Our starting design is an 80-residue minibinder that rests its second and third helices against the strands of a CGCGG family rSAM-modified RiPP protein from Natrinema.

The target sequence: MSETASDVEPVTRRDHEASWSANLEGPEHAANRELVVEQAKDAIDATATGFHVNLVTHGEHGRPESYLWEELEAAFEGVRLEYVDRCGCGGHVTRAHVGDD

The starting binder: MSKKEAIQILRDAIDELRRKGSMPLAATYSVMNDVENYVRANKKNPRRIIKRFWRDFLRARKKGARAIIRVYQNIIRFIQ

In silico complex, binder last:
């Protein structure tokens, strides 16, 4: 079995059977908006139906509604996004609710 | 997760907040996710409890580290 991974580490190595939070606010994320988008998709993909993941993103890329949410909605039909919090430190928190209809 | 593990997570977060005055944003949220998981697995009416803890946490987020410490301490008192 061949597993082709990008040169980017996944945000999680396990499926999450409970709500959790993904740190997308590291130095590598600040430098790379595409990494933020890719790892946000990984995080949602790893989250069980009926739970949520809090996507904590760096303020360097602006508000997640402007660059992130459309990408996530295009990738996942069953996700609902909610803007939860903005830190004075520059971070933003988007909650992605993973569900079926 | 066990009661002991949940309390230890909260104590470690309180210690970090006291020592450093702050924590990474994602880490403060992860503590609350662990609390949520514990309450869901161990309490009879978890939804109301989880909603109250998240509300208290989000209000404390706007006030600073001491308010967050108080929220975590109140949760420990509830869990014990």
């Amino acid at each position: 079995m061949s597993e082709t991974a990008s040169d980017v580490e996944p945000v999680t190595r396990r499926d999450h059977e409970a709500s959790w939070s993904a740190n997308l606010e590291g130095p590598e994320h600040a430098a790379n908006r595409e990494l933020v988008v890719e790892q946000a998709k990984d995080a949602i993909d790893a989250t069980a139906t009926g739970f949520h993941v809090n996507l904590v993103t760096h303020g360097e890329h602006g508000r997640p509604e402007s660059y992130l949410w459309e990408e996530l909605e295009a990738a996942f039909e069953g996700v609902r996004l909610e803007y939860v919090d903005r830190c004075g430190c520059g971070g933003h928190v988007t909650r992605a609710h993973v569900g079926d209809d | 997760m066990s009661k002991k593990e949940a309390i230890q997570i909260l104590r470690d977060a309180i210690d970090e907040l006291r020592r450093k005055g702050s924590m990474p944003l994602a880490a403060t949220y992860s503590v609350m996710n662990d609390v949520e998981n514990y309450v869901r697995a161990n309490k009879k009416n978890p939804r109301r409890i989880i909603k109250r803890f998240w509300r208290d946490f989000l209000r404390a987020r706007k006030k600073g580290a001491r308010a967050i410490i108080r929220v975590y301490q109140n949760i420990i008192r509830f869990i014990q």

All the structures and outcomes we'll see are computed predictions, with nothing measured.

On the binder's helix 2, L25 and A26 meet a largely nonpolar target patch around V56. Y29 hydrogen-bonds to target D85, N33 hydrogen-bonds to target S21, and R40 lies against target F51. From helix 3, L58 touches target V84 and R61 forms a salt bridge with target D85. Each round mutates the best design so far, the incumbent.

We begin with N33D, whose predicted binding outperforms the starting design. Aspartate keeps the bonds to the side chain and backbone of target S21 and adds hydrogen bonds to target H52 and N54. A carboxylate accepts through both oxygens, which plausibly suits this cluster of donors. Elsewhere, binder W54 gains target R95, and binder R61 bonds to the backbone of target R86. We carry D33 forward.

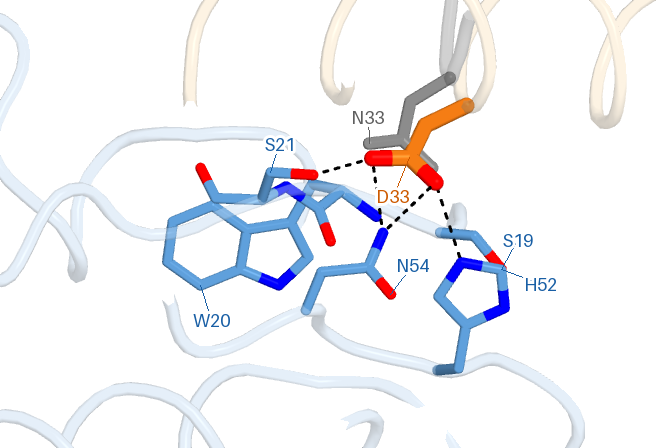
N33D beside target S19, W20, S21, H52 and N54, with the old side chain gray, the new one orange and target residues blue. Dashes in these pictures mark polar contacts in a single prediction; the description keeps to bonds found in a majority of the models.

Round two combines L25Y, A26S, Y29H and R61Q. Together they are predicted to hinder binding severely, and no reliable pose emerges. Tyrosine may crowd the leucine's place by target V56, and glutamine lacks the charge to pair with target D85, but we can't divide the blame. The incumbent stays.

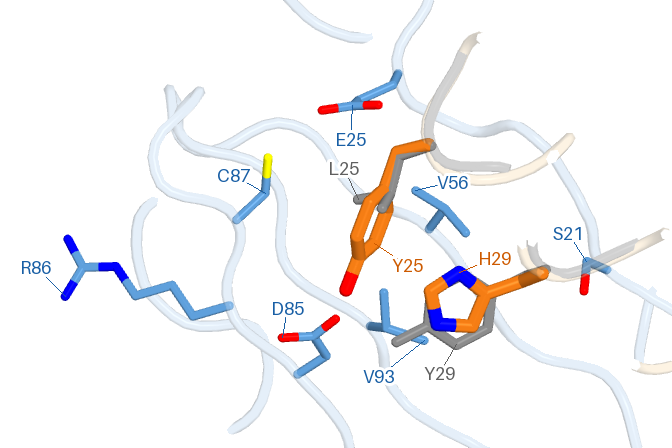
L25Y and Y29H overlaid on the incumbent's pose, near target V56, D85 and V93.

Next come A26V, T28S, Y29H and K43Y: probably a better binder, according to the prediction. V26 adds target S21 to the N23 and V56 that alanine touched, perhaps filling spare room. H29 keeps the hydrogen bond to target D85 with a smaller ring, giving up target N54 and V84. Binder positions 28 and 43 make no lasting contact. The gain comes even though binder K62 loses a salt bridge to target D85 and binder R61 leaves target C87. No mutation earns the credit alone, and all four enter the new incumbent.

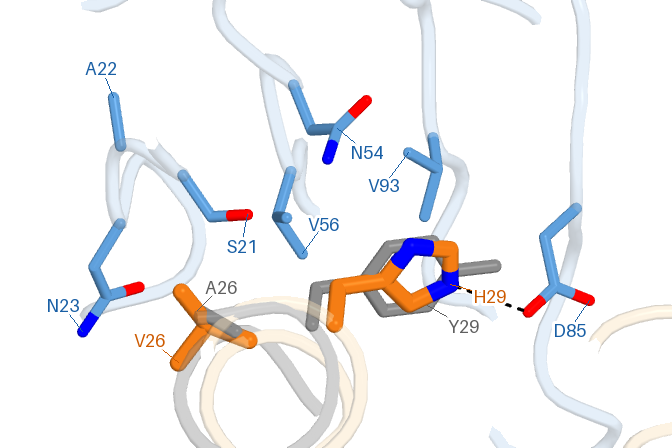
Y29H and A26V with target S21, N23, V56, D85 and V93.

Let's talk about V26T, H29F, D34P and Q73E. They badly hurt predicted binding, leaving the binder's placement uncertain. Phenylalanine cannot hydrogen-bond to target D85, and threonine brings a hydroxyl toward target V56. Binder position 34 has no steady contact, but proline there could disrupt the helix carrying most of the interface.

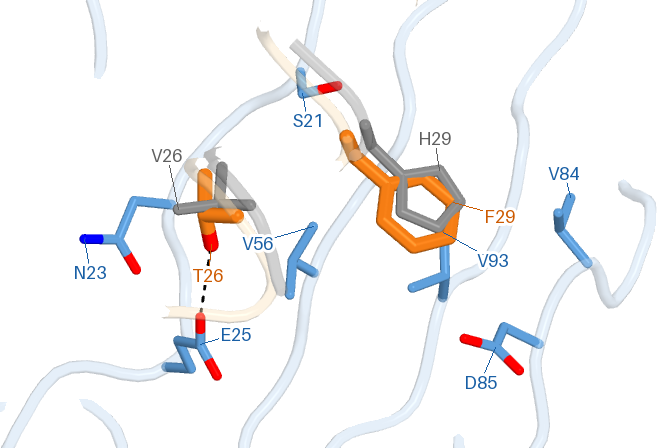
V26T and H29F near target N23, V56 and D85.

With V35A, predicted binding moves in neither direction. This helix 2 position makes no steady target contact with either side chain, which probably explains the indifference. We keep the valine.

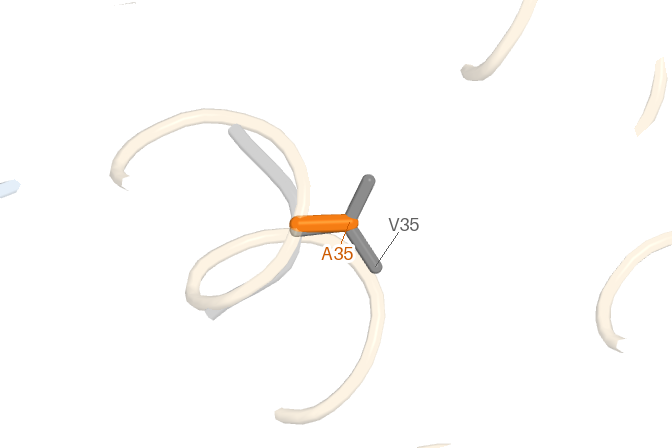
V35A, with no target residue close enough to draw.

By the model's reckoning, the variant with A6L, R11N, L25M and H29F is a much weaker binder than the incumbent. The two helix 1 mutations are off the interface. M25 keeps the leucine's contacts and adds target C87, while F29 packs against target N54 and V93 but loses D85. Binder R61 also loses its bond to the target R86 backbone, though binder R40 gains one to the target G50 backbone. Extra packing may be a poor trade for the polar bonds around target D85.

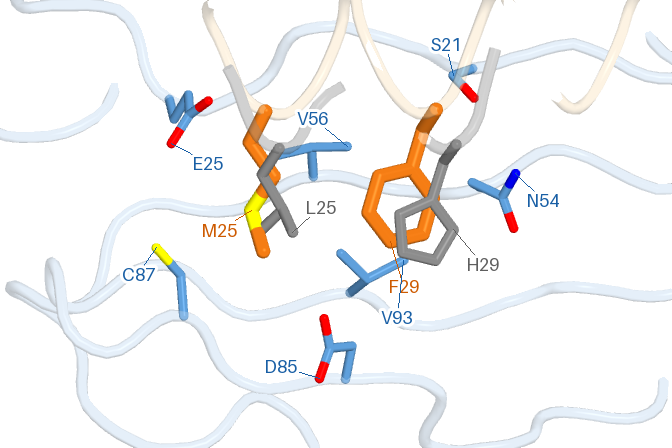
L25M and H29F with target N54, V56, D85, C87 and V93.

Now take E16R, H29Y, S30D and V35T, whose predicted binding falls far short of the incumbent's. Y29 still bonds to target D85 and regains target N54, binder position 30 only grazes target S21 before and after, and the other two sites make no steady contact. Binder L25 slips off target G91, but the contacts hardly explain so large a drop.

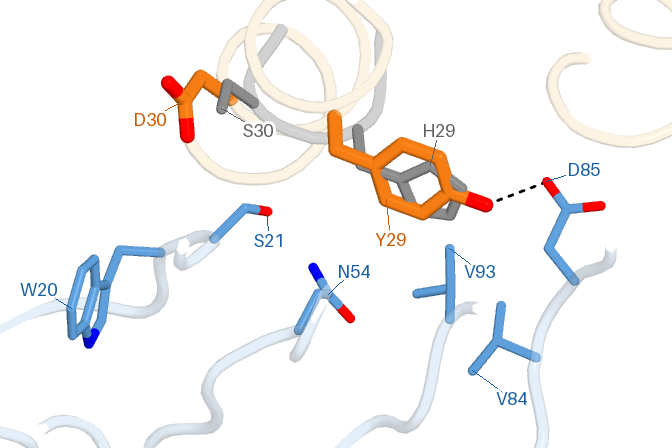
H29Y and S30D near target S21, N54 and D85.

Round eight brings L25V, R40A, L58T and R61Q, which greatly hinder binding in the model. Every side chain gets shorter. V25 loses target G91 and V93 while picking up C87, A40 no longer reaches target F51, and T58 loses target V84. Q61 merely brushes target D85, and binder H29 lets go of that aspartate too. The interface seems to thin out in several places at once.

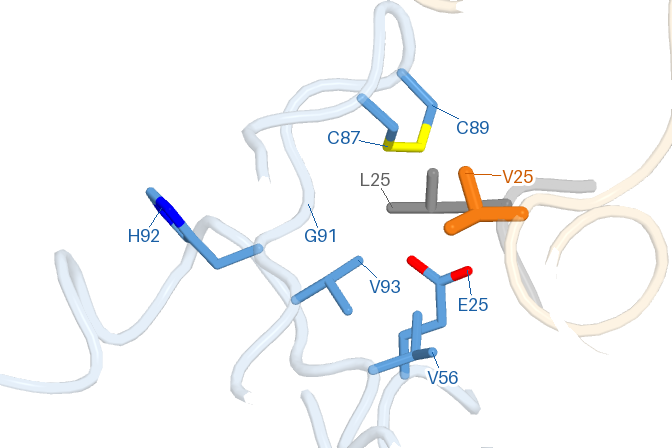
L25V with target V56, C87, G91 and V93.

What about L25Y, D33E, E36R and R40E? The prediction is a far worse binder, with no dependable pose. In the incumbent, E36 hydrogen-bonds to target S19. Reversing the charges at binder positions 36 and 40 could upset that end of the helix, while the larger residues at 25 and 33 may overfill their sites.

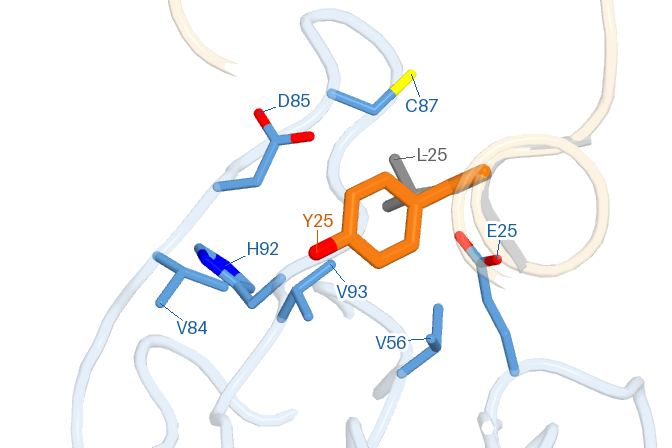
L25Y overlaid on the incumbent's pose, near target V56, C87 and V93.

Let's turn to V26H, H29T, D33H and N37V. These hurt predicted binding greatly, and the model cannot settle on an arrangement. All four replace contact residues along helix 2. Threonine may be too short to reach target D85, histidine removes the carboxylate facing target H52 and N54, and valine has no amide to repeat N37's bond to the target S19 backbone.

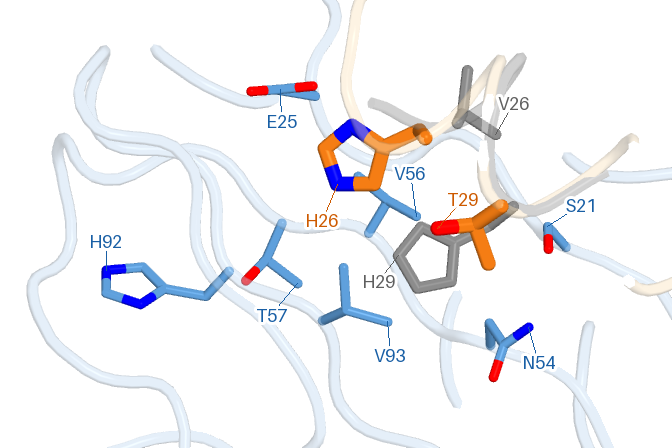
V26H and H29T overlaid on the incumbent's pose, near target S21, N54 and V56.

For E36K, W54F, L58V and R61E, predicted binding heads sharply downward, again without a trustworthy pose. Binder W54 had rested against target H52 and R95, and L58 against target V84 and D85; both shrink. E61 would put a negative charge beside target D85, so repulsion is one plausible contributor.

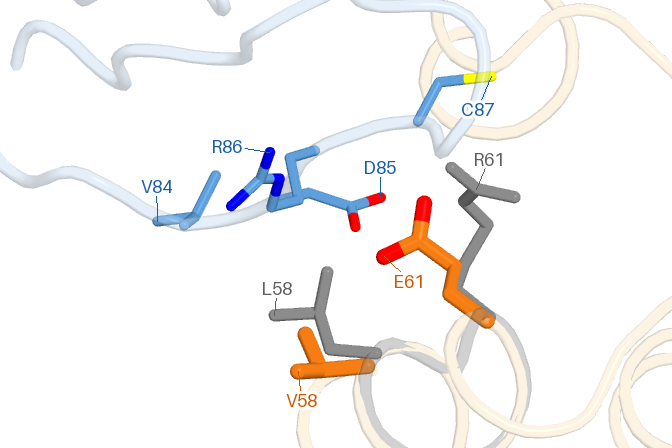
R61E and L58V overlaid on the incumbent's pose, beside target V84, D85, R86 and C87.

By the model's reckoning, K3R binds about as well as the incumbent. It swaps one positive side chain for another on helix 1, and neither holds a target contact. The lysine stays.

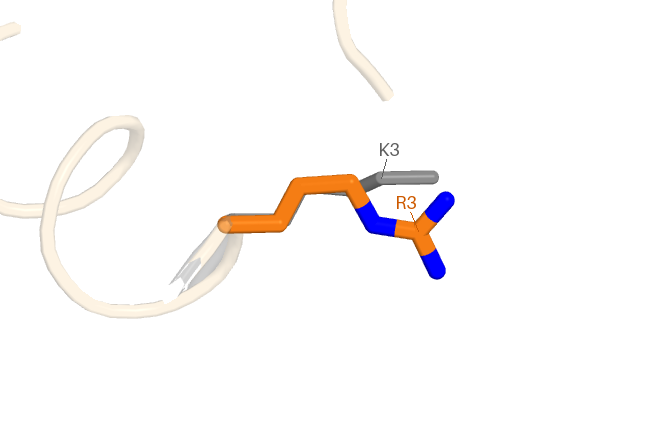
K3R, with no target residue near enough to show.

E36R on its own substantially underperforms the incumbent in predicted binding, and no convincing complex forms. The glutamate had bonded to target S19. Arginine is longer, donates hydrogen bonds instead of accepting them, and would bring positive charge near target R95. Any of these differences could matter.

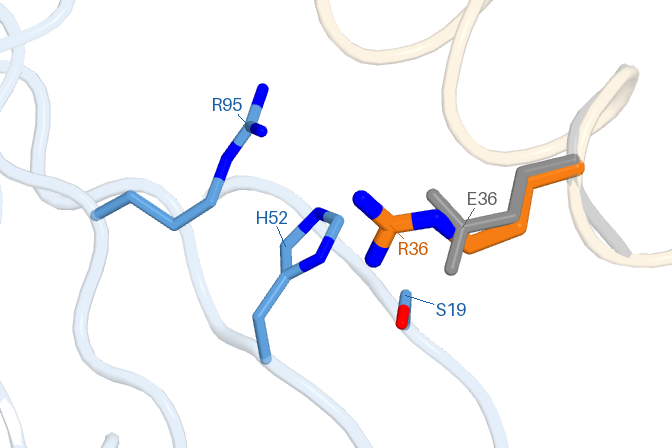
E36R overlaid on the incumbent's pose, with target S19, H52 and R95.

For this binder, R40Y is expected to hinder binding greatly. We might imagine tyrosine stacking on target F51, but it makes no steady target contact. Arginine's flexible reach, or its positive charge near the aromatic ring, may be what works here.

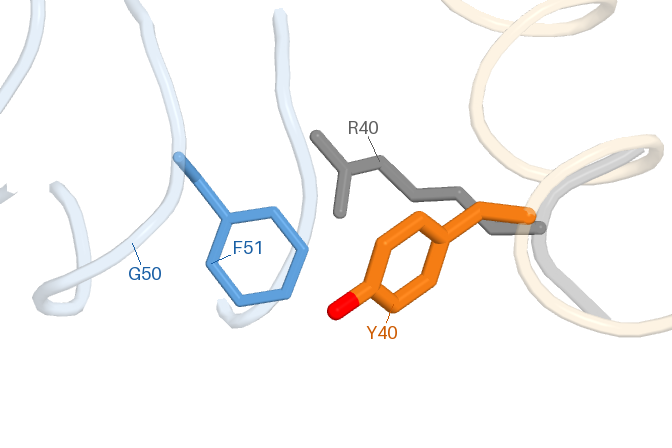
R40Y beside target G50 and F51.

Then R61Y: probably a far worse binder, with no secure predicted pose. Arginine had engaged both the carboxylate of target D85 and the backbone of target R86. A neutral, rigid ring cannot form that salt bridge, and the likely need for positive charge also fits the glutamine and glutamate variants.

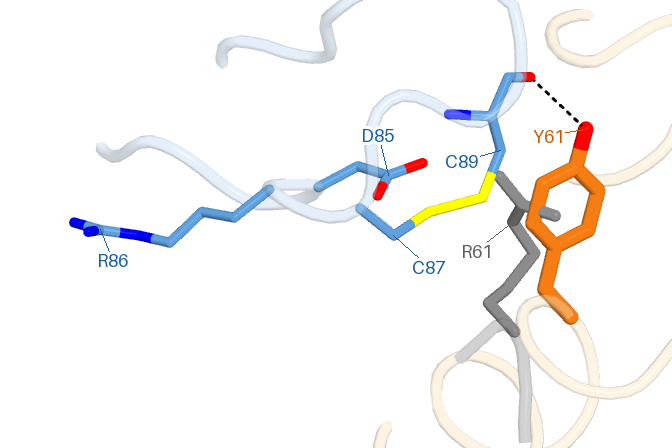
R61Y beside target D85, R86, C87 and C89.

Let's consider D33N, which restores the starting residue. It hurts predicted binding badly, leaving no well-defined pose. The two side chains are nearly the same size, so the carboxylate and its bonds to target H52 and N54 appear to be what counts. The starting design did dock with asparagine, which suggests the incumbent has come to lean more heavily on aspartate.

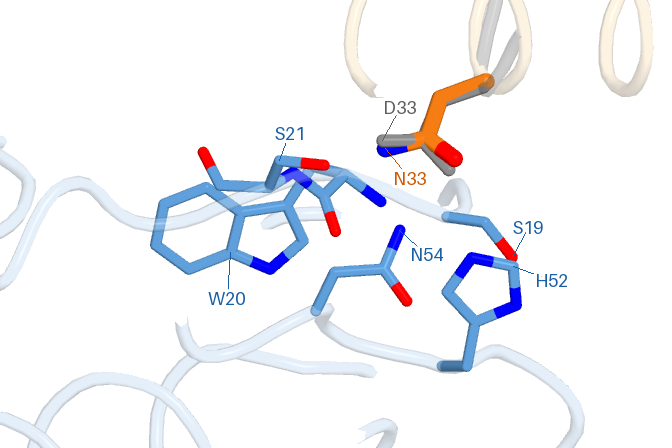
D33N overlaid on the incumbent's pose, with target S19, W20, S21, H52 and N54.

With K4E, P24A, A27E and H29Y, the direction of predicted binding is steeply down. Only position 29 touches the target steadily, and tyrosine keeps the bond to target D85 while adding target N54 and V84. The contacts don't account for the loss. Replacing the proline just before helix 2 might alter how that helix sits, but that is conjecture.

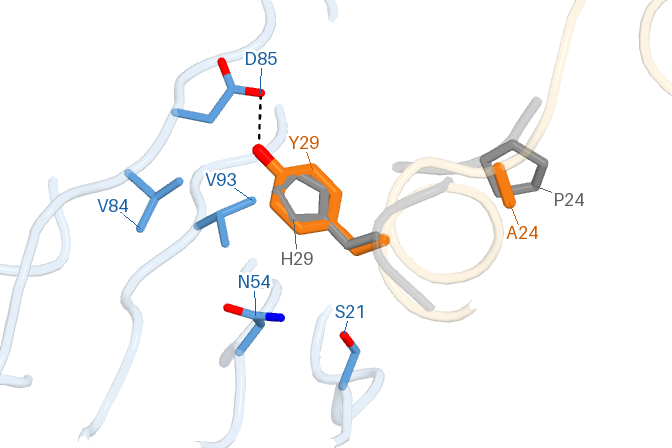
H29Y and P24A with target S21, N54, V84, D85 and V93.

The model reckons the L25Y, D33S, E36D and N37D variant much weaker than the incumbent and cannot place it with confidence. Serine removes the charge facing target H52 and N54, D36 has less reach toward target S19, and D37 loses an amide donor. Tyrosine again asks for more room beside target V56.

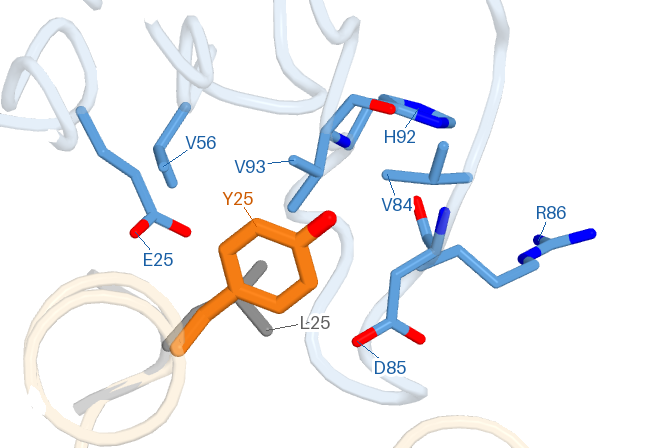
L25Y overlaid on the incumbent's pose, near target V56, D85 and V93.

The variant with D33N, E36D, W54Y and L58V greatly underperforms the incumbent in predicted binding, and its pose is unresolved. D33N was enough to do that alone, so we learn little about the shorter acid at binder position 36 or the smaller side chains on helix 3.

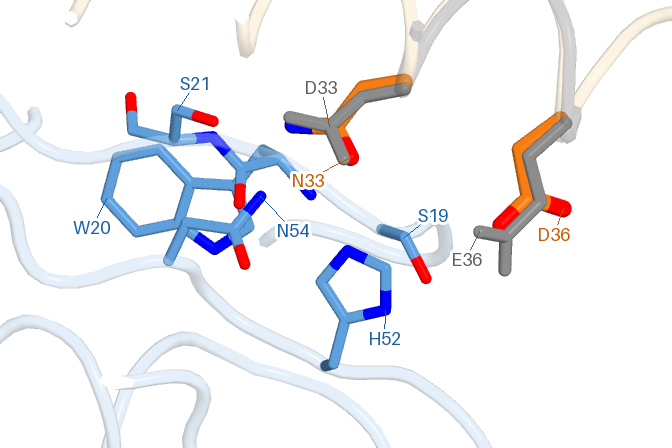
D33N and E36D overlaid on the incumbent's pose, with target S19, S21, H52 and N54.

The best design overall is therefore the one from round three, carrying A26V, T28S, Y29H, N33D and K43Y. Its interface is modelled with confidence, and it is predicted to bind far better than the start.

Its sequence: MSKKEAIQILRDAIDELRRKGSMPLVASHSVMDDVENYVRANYKNPRRIIKRFWRDFLRARKKGARAIIRVYQNIIRFIQ

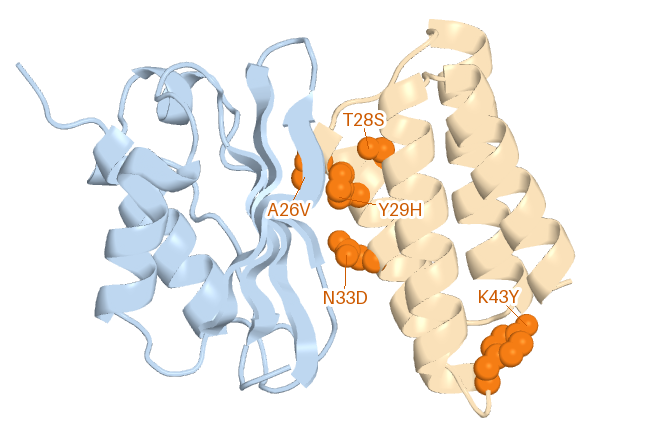
The final complex, with the target pale blue, the binder pale orange and side chains that differ from the start as orange spheres.

So what does this target want? The predictions most clearly favor four charged binder residues, each tested alone: aspartate at 33 for target S21, H52 and N54, glutamate at 36 for target S19, arginine at 40 for target F51, and arginine at 61 for target D85 and the R86 backbone.

On evidence from combined mutations, they favor nonpolar L25 and V26 against target V56, and a hydrogen-bonding ring at binder position 29, here histidine, facing target D85. Binder N37, W54 and L58 complete the interface with an amide for the target S19 backbone, a broad ring against target H52 and R95, and an aliphatic chain against target V84. The predictions argue against neutralizing binder position 33, reversing the charge at 36, or replacing either arginine with tyrosine. Tyrosine at 25 and phenylalanine at 29 are also suspect, although neither was tested alone.